# A nanobody against dihydrofolate reductase, edit by edit

The surface that this nanobody covered on dihydrofolate reductase consisted mostly of loops rich in charged side chains, with a hydrophobic patch contributed largely by neighbouring helices.

Target sequence: MSEADPKIVLVAAHARNMVIGRDGDMPWRLPTDLKHFKAVTLGTPVIMGRKTFLSIGRPLPGRANIIVSRSGFAADGVETVASLKAAIELARHHARQSGAAQVSVLGGGEIYAQAIDLADELVLTEVDADIEGDTVFPAIDSSLWQKVSHSDPVKSEKDSHSVRFAVWRRRDR

Starting nanobody sequence: QLQLVESGGGLVQAGGSMRLSCAASRNIEFEPMGWHRQAPGKQRELVAKIEIGSINPADSVKGRFTISRDNTKNTVYLQMNSLKVEDTAVYYCAAEPQMNLELYWGQGTQVTVSS

Backbone model:
């Protein structure tokens, strides 16, 4: 049995100007990032807000789906909790049961803002554009966070933008 | 959710032209969008698709139908030329959102081609 608590990992794609959303959706189309997102999150519990779930439109397969909503949101195939703290606790329970090494926080902006102080890692896709939007990823304080990997630019034919994949790890706690 | 509303259908003589419109309820700039049709008693079939980097008309309409979009109006068009009686069908607009595996569909618009 695993004795270590699963890591709390924020998974997001953000523009150069930190935008992550516009009108309840992502202001880009990135199949390359969708593959990366699936590779990072498959087999892990995922935590998201109600708006993010509605943008996705269904539970993500192969993952426990946990929705944070104070309004009592309910949908088939998801578990709803009233707070991020409760969501993390439930997600860690699922991860320990399945042997997953992490829980994955998928946003939106309010969820990321609450979760970044609790997170162990940030798995970020840097979209190489300034993009107009109404929702942002929280500022990353480089005194608290260290970028430990940063890919070369990637753009497939079906991607709307070039991206780089980055991993940040919290400096000594 | 994304909502799609088709318009522009109606009655047209064979050899004629018609343009269908599909208005989207939100920005569709990067979304794969398509037109499908369903003739009476037949299965719904893809007619044309537009996505980043490609425009793909079905073989049965290649050279006659053109799909395009106007991102300032969140609208996708199907220009249909040299219409044939066999093009008679209900035409549906569809969208393929990135995260959702289910297509979004409009309600459809009837196209009737008379000889």

All structures and binding outcomes here were computed, and none was measured. Residues are numbered sequentially along each chain, without an antibody numbering scheme. Each step made one edit to the incumbent, the best design up to that point.

In the starting model, the binder's CDR1 loop formed salt bridges with target Asp25 and Arg29, and CDR2 gathered around target Lys158. From CDR3, Met99 reached the target's hydrophobic Met26, Leu34, Phe37 and Ile56.

## CDR1 and the neighbourhood of target Arg29

Predicted binding deteriorated after the edit of proline 32 to leucine. The proline, in CDR1, had rested against target Arg29, whereas the leucine variant could not be placed reliably on the target. The compact, rigid ring may have helped to shape the loop.

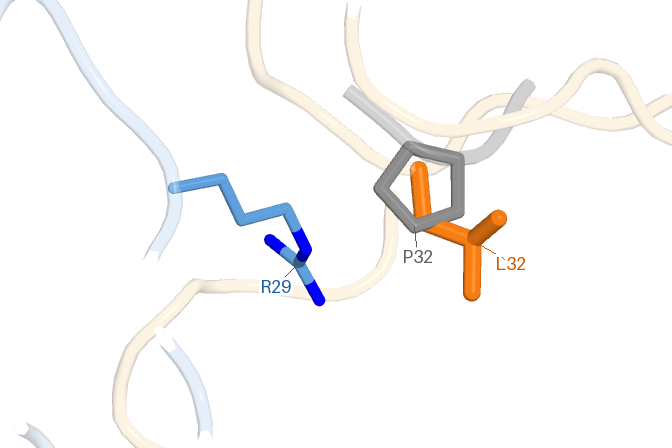
Proline 32 to leucine beside target Arg29, with the old side chain gray, the new one orange and the target blue. Only one of the repeated predictions is pictured each time, with dashes for its possible hydrogen bonds; some don't hold up in repeat predictions, and the text doesn't count them.

Phenylalanine 30 to isoleucine gave a worse predicted binder. The aromatic ring in CDR1 had lain against target Ser160 and His161, and without it no dependable binding arrangement emerged. A smaller, branched side chain was perhaps a poor substitute for that flat face.

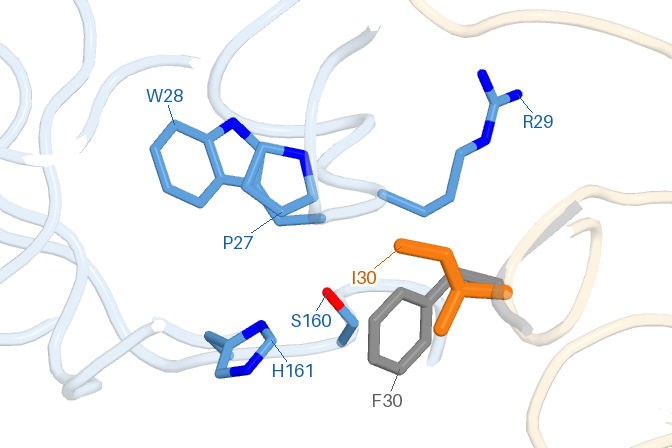
Phenylalanine 30 to isoleucine, with target Trp28, Ser160 and His161.

The glutamine 98 to tyrosine variant was predicted to bind the target less well. This CDR3 glutamine had touched target Arg29 and Leu30 and hydrogen-bonded to the Leu30 backbone. Losing that bond was a plausible cost, although the variant's placement was too uncertain to show what tyrosine did.

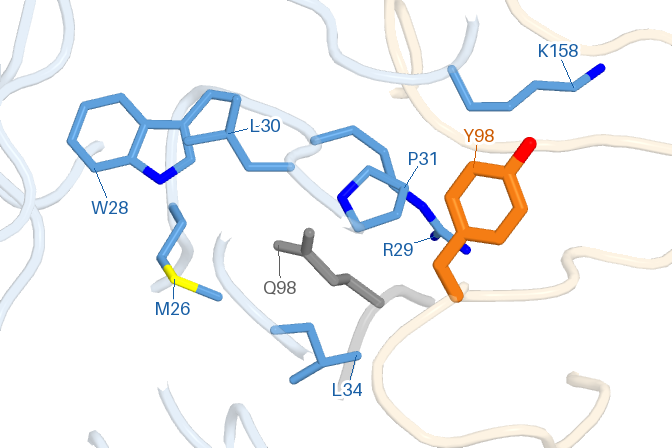
Glutamine 98 to tyrosine, laid onto the earlier design's pose, near target Met26, Arg29 and Leu30.

The proline 32 to asparagine variant engaged the target less strongly than the incumbent did, according to the prediction. It had no trustworthy pose to compare with proline's contact on target Arg29. Polar and hydrophobic replacements had now both fallen short, suggesting that proline's shape mattered.

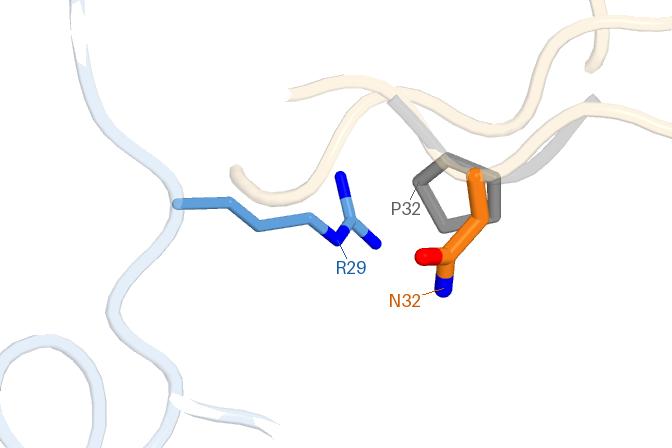
Proline 32 to asparagine beside target Arg29.

The arginine 26 to tyrosine variant was dropped, with weaker predicted binding. Arginine had supplied CDR1's salt bridge to target Asp25, and the variant's position on the target was unresolved. Neutral tyrosine presumably could not replace the charge pairing. The starting design remained the incumbent.

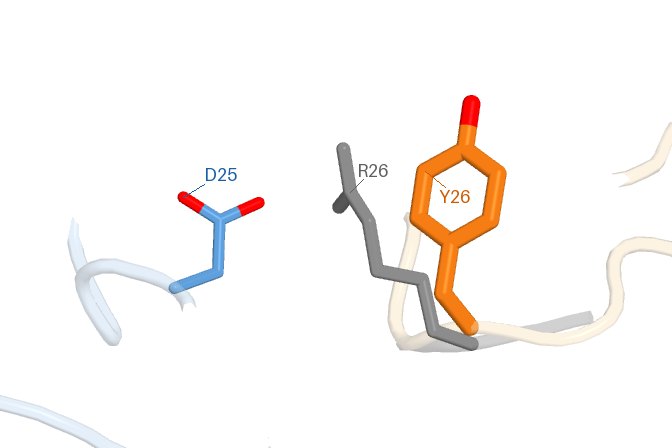
Arginine 26 to tyrosine, laid onto the earlier design's pose, beside target Asp25.

## CDR3 along target Leu54 to Arg58

Proline 97 to arginine was a predicted improvement on the incumbent and was carried forward. Proline had only grazed target Arg29, and arginine merely brushed target Arg29, Leu54, Ile56 and Gly57. The firmer changes came nearby: binder Gln98 met target Met26, while binder Asn100 hydrogen-bonded to the target's Ile56 backbone and leaned on its Arg58. Binder Leu101 lost its own contact with that arginine. Removing the proline may have let CDR3 settle differently.

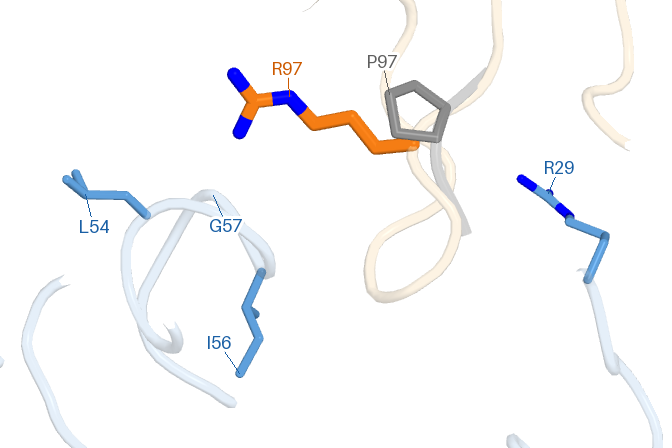
Proline 97 to arginine, with target Arg29, Leu54, Ile56 and Gly57.

Modelled binding improved after leucine 101 to proline, and this edit was also kept. Leucine had been left skimming target Arg29, whereas proline sat against target Arg58. Binder Arg26 gained a hydrogen bond to the target's Asp23 backbone, and binder Met99 gained a backbone hydrogen bond with target Arg58. In exchange, hydrogen bonds from binder Glu96 to target Arg29 and from binder Asn100 to target Ile56 disappeared. Proline may have both supplied packing and steadied the loop.

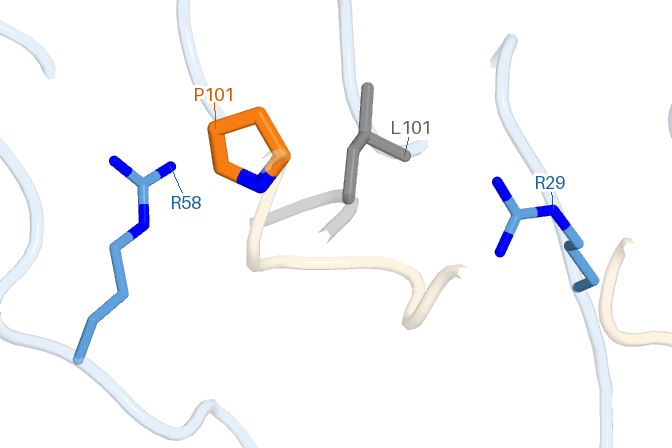
Leucine 101 to proline, with target Arg29 and Arg58.

## The acidic side chains facing target Arg29

Glutamate 96 to tyrosine made a worse binder in the prediction. In the incumbent, this CDR3 glutamate formed a salt bridge with target Arg29. Tyrosine offered a backbone hydrogen bond instead, and binder Met99 lost touch with target Met26. The missing charge was a likely cause.

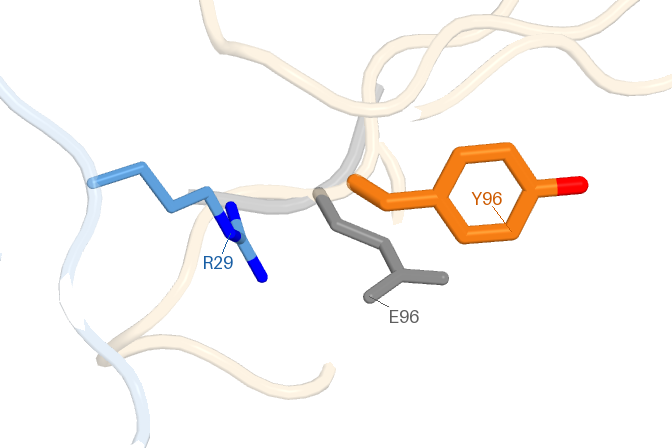
Glutamate 96 to tyrosine beside target Arg29.

The glutamate 31 to threonine variant was predicted to bind better and became the incumbent. It gave up CDR1's salt bridge with target Arg29, and threonine made no lasting contact of its own. Elsewhere, binder Arg26 gained packing against target Asp25, while target Arg29 gained packing from binder Ile52 and a backbone hydrogen bond with binder Arg97. The binder also lost Arg97's salt bridge to target Asp25, Gln98's bond to the target's Leu30 backbone and Met99's contact with target Met26. This mixed exchange did not clearly explain the gain, though binder Glu96 may have been acid enough for target Arg29.

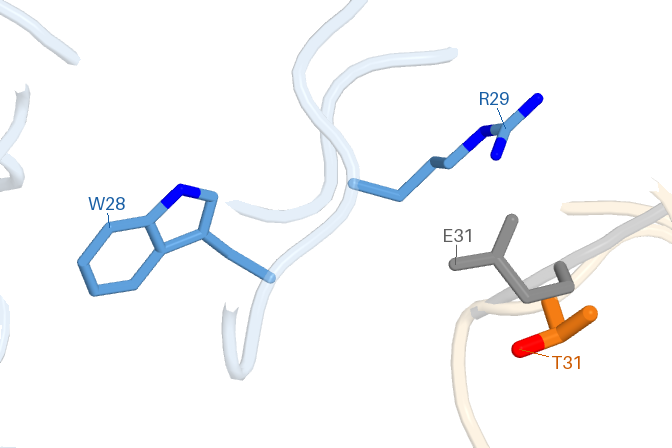
Glutamate 31 to threonine, with target Trp28 and Arg29.

## The target backbone at Met26 and Trp28

The glutamine 98 to arginine variant was computed to engage the target less strongly than the incumbent did. By now glutamine hydrogen-bonded to the backbone of target Met26 and Trp28 and nestled against target Met26 and Arg29. Arginine kept those bonds and added a salt bridge to target Asp25, but lost the Arg29 contact. Fit apparently mattered more than an extra charge pair.

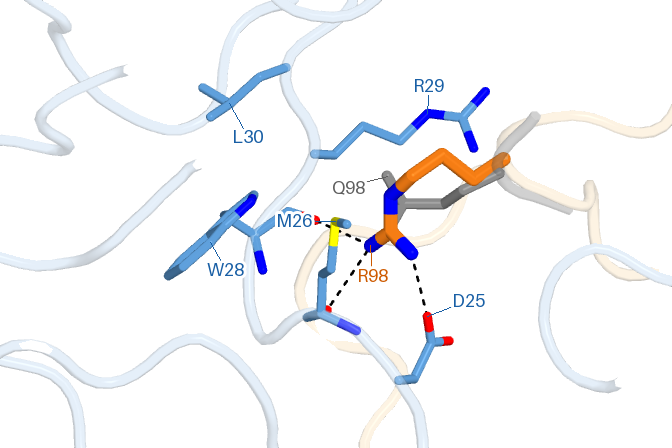
Glutamine 98 to arginine, with target Asp25, Met26, Trp28 and Arg29.

The glutamine 98 to tyrosine variant, this time made from the updated incumbent, was dropped for poorer predicted binding. The ring touched target Met26 and Ile56 but lacked glutamine's hydrogen bonds, and binder Arg97 lost its backbone bond with target Arg29. The site seemed to suit a modestly sized amide.

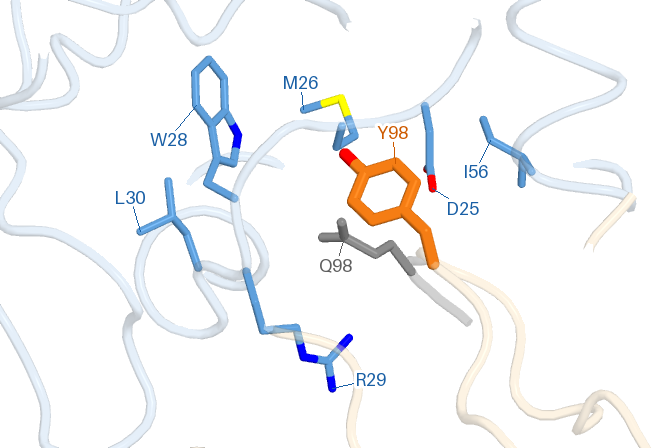
Glutamine 98 to tyrosine, with target Met26, Trp28, Arg29 and Ile56.

## CDR2 and the loop around target Lys158

Isoleucine 52 to arginine was a predicted regression from the incumbent. Isoleucine had fitted against target Arg29, Lys158 and Ser160. Arginine exchanged this for a hydrogen bond to the target's Asp159 backbone, and binder Gln98 lost contact with target Arg29. A positive charge may also have been unwelcome among these basic residues.

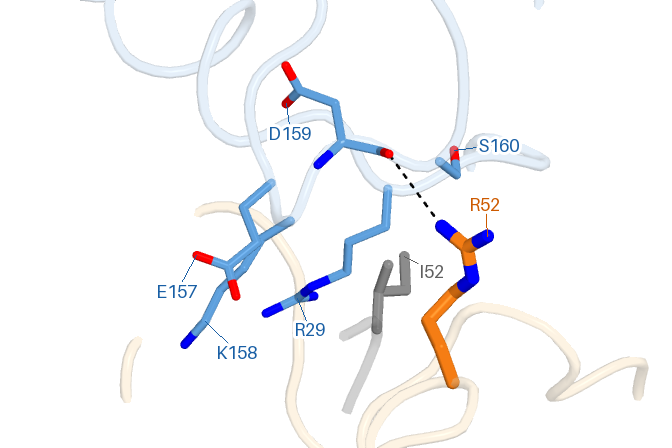
Isoleucine 52 to arginine, with target Arg29, Lys158, Asp159 and Ser160.

Computed binding declined after isoleucine 52 to asparagine. The same packing vanished, replaced by a hydrogen bond to the target's Glu157 backbone, while binder Phe30 picked up target Pro27. Because asparagine is neutral, lost packing was the simpler explanation for both results. Lysine and arginine have long carbon stems against which a hydrophobic side chain can rest.

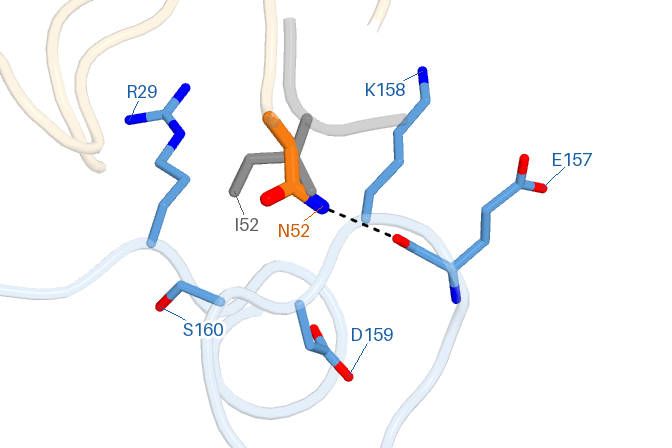
Isoleucine 52 to asparagine, with target Arg29, Glu157, Lys158 and Ser160.

## CDR3 near target Ile56 and Gly57

Asparagine 100 to glutamine yielded a poorer predicted binder. In the incumbent, asparagine once again hydrogen-bonded to the target's Ile56 backbone and lay against its Arg58. Glutamine touched target Gly57 and Arg58 without that bond. Binder Gln98, Met99 and Pro101 also lost their respective contacts with target Arg29, Leu60 and Arg58, so the extra methylene may have displaced the loop.

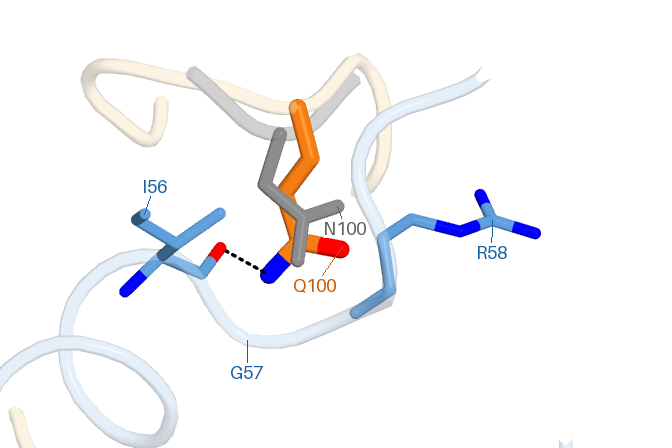
Asparagine 100 to glutamine, with target Ile56, Gly57 and Arg58.

The arginine 97 to isoleucine variant was predicted to bind far worse. Arginine's backbone hydrogen bond with target Arg29 gave way to glancing contact with target Arg29 and Ser55, and binder Met99 parted from target Leu60. Binder Glu96 and Gln98 regained hydrogen bonds with target Arg29 and Leu30, respectively. These shifts did not explain so large a loss, although isoleucine, which branches close to the backbone, may have constrained the loop, as proline perhaps had.

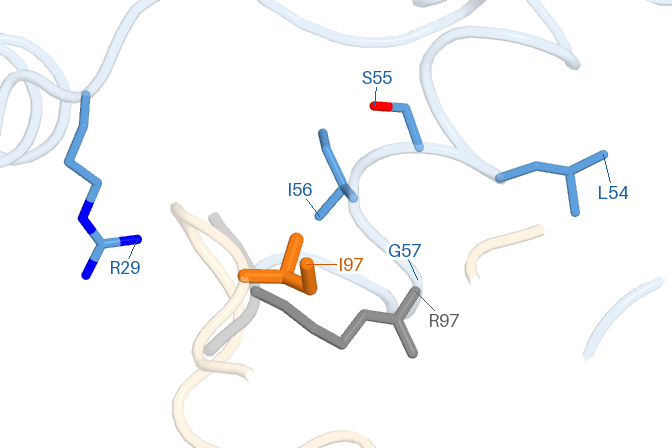
Arginine 97 to isoleucine, with target Arg29, Ser55, Ile56 and Gly57.

## The interface as a whole

The best design combined proline 97 to arginine, leucine 101 to proline and glutamate 31 to threonine. It ranked far above the start in predicted binding, and its interface was modelled with confidence.

Final nanobody sequence: QLQLVESGGGLVQAGGSMRLSCAASRNIEFTPMGWHRQAPGKQRELVAKIEIGSINPADSVKGRFTISRDNTKNTVYLQMNSLKVEDTAVYYCAAERQMNPELYWGQGTQVTVSS

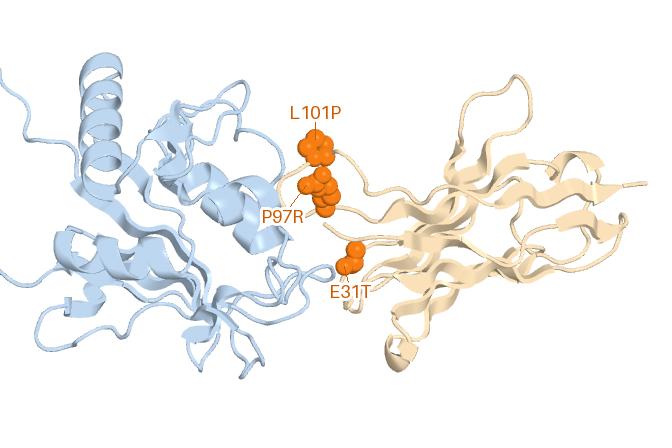
The final complex, with the target pale blue, the binder pale orange and the side chains that differ from the start as orange spheres.

The predictions favored selective charge pairing, with binder Arg26 on target Asp25 and binder Glu96 on target Arg29, but neutral threonine at binder position 31. For packing, they preferred the binder's aromatic Phe30, hydrophobic Ile52 and rigid Pro32 and Pro101. Within CDR3 they also favored arginine at 97, and amides of suitable length, Gln98 and Asn100, for bonding to the target backbone. Binder Met99 occupied the hydrophobic patch, and binder Glu51 and Ser54 held target Lys158, although no step tested these positions.

The edits to avoid, by these predictions, were polar replacements at binder position 52, larger side chains at 98 or 100, proline or isoleucine at 97, and tyrosine in place of the charges at 26 and 96.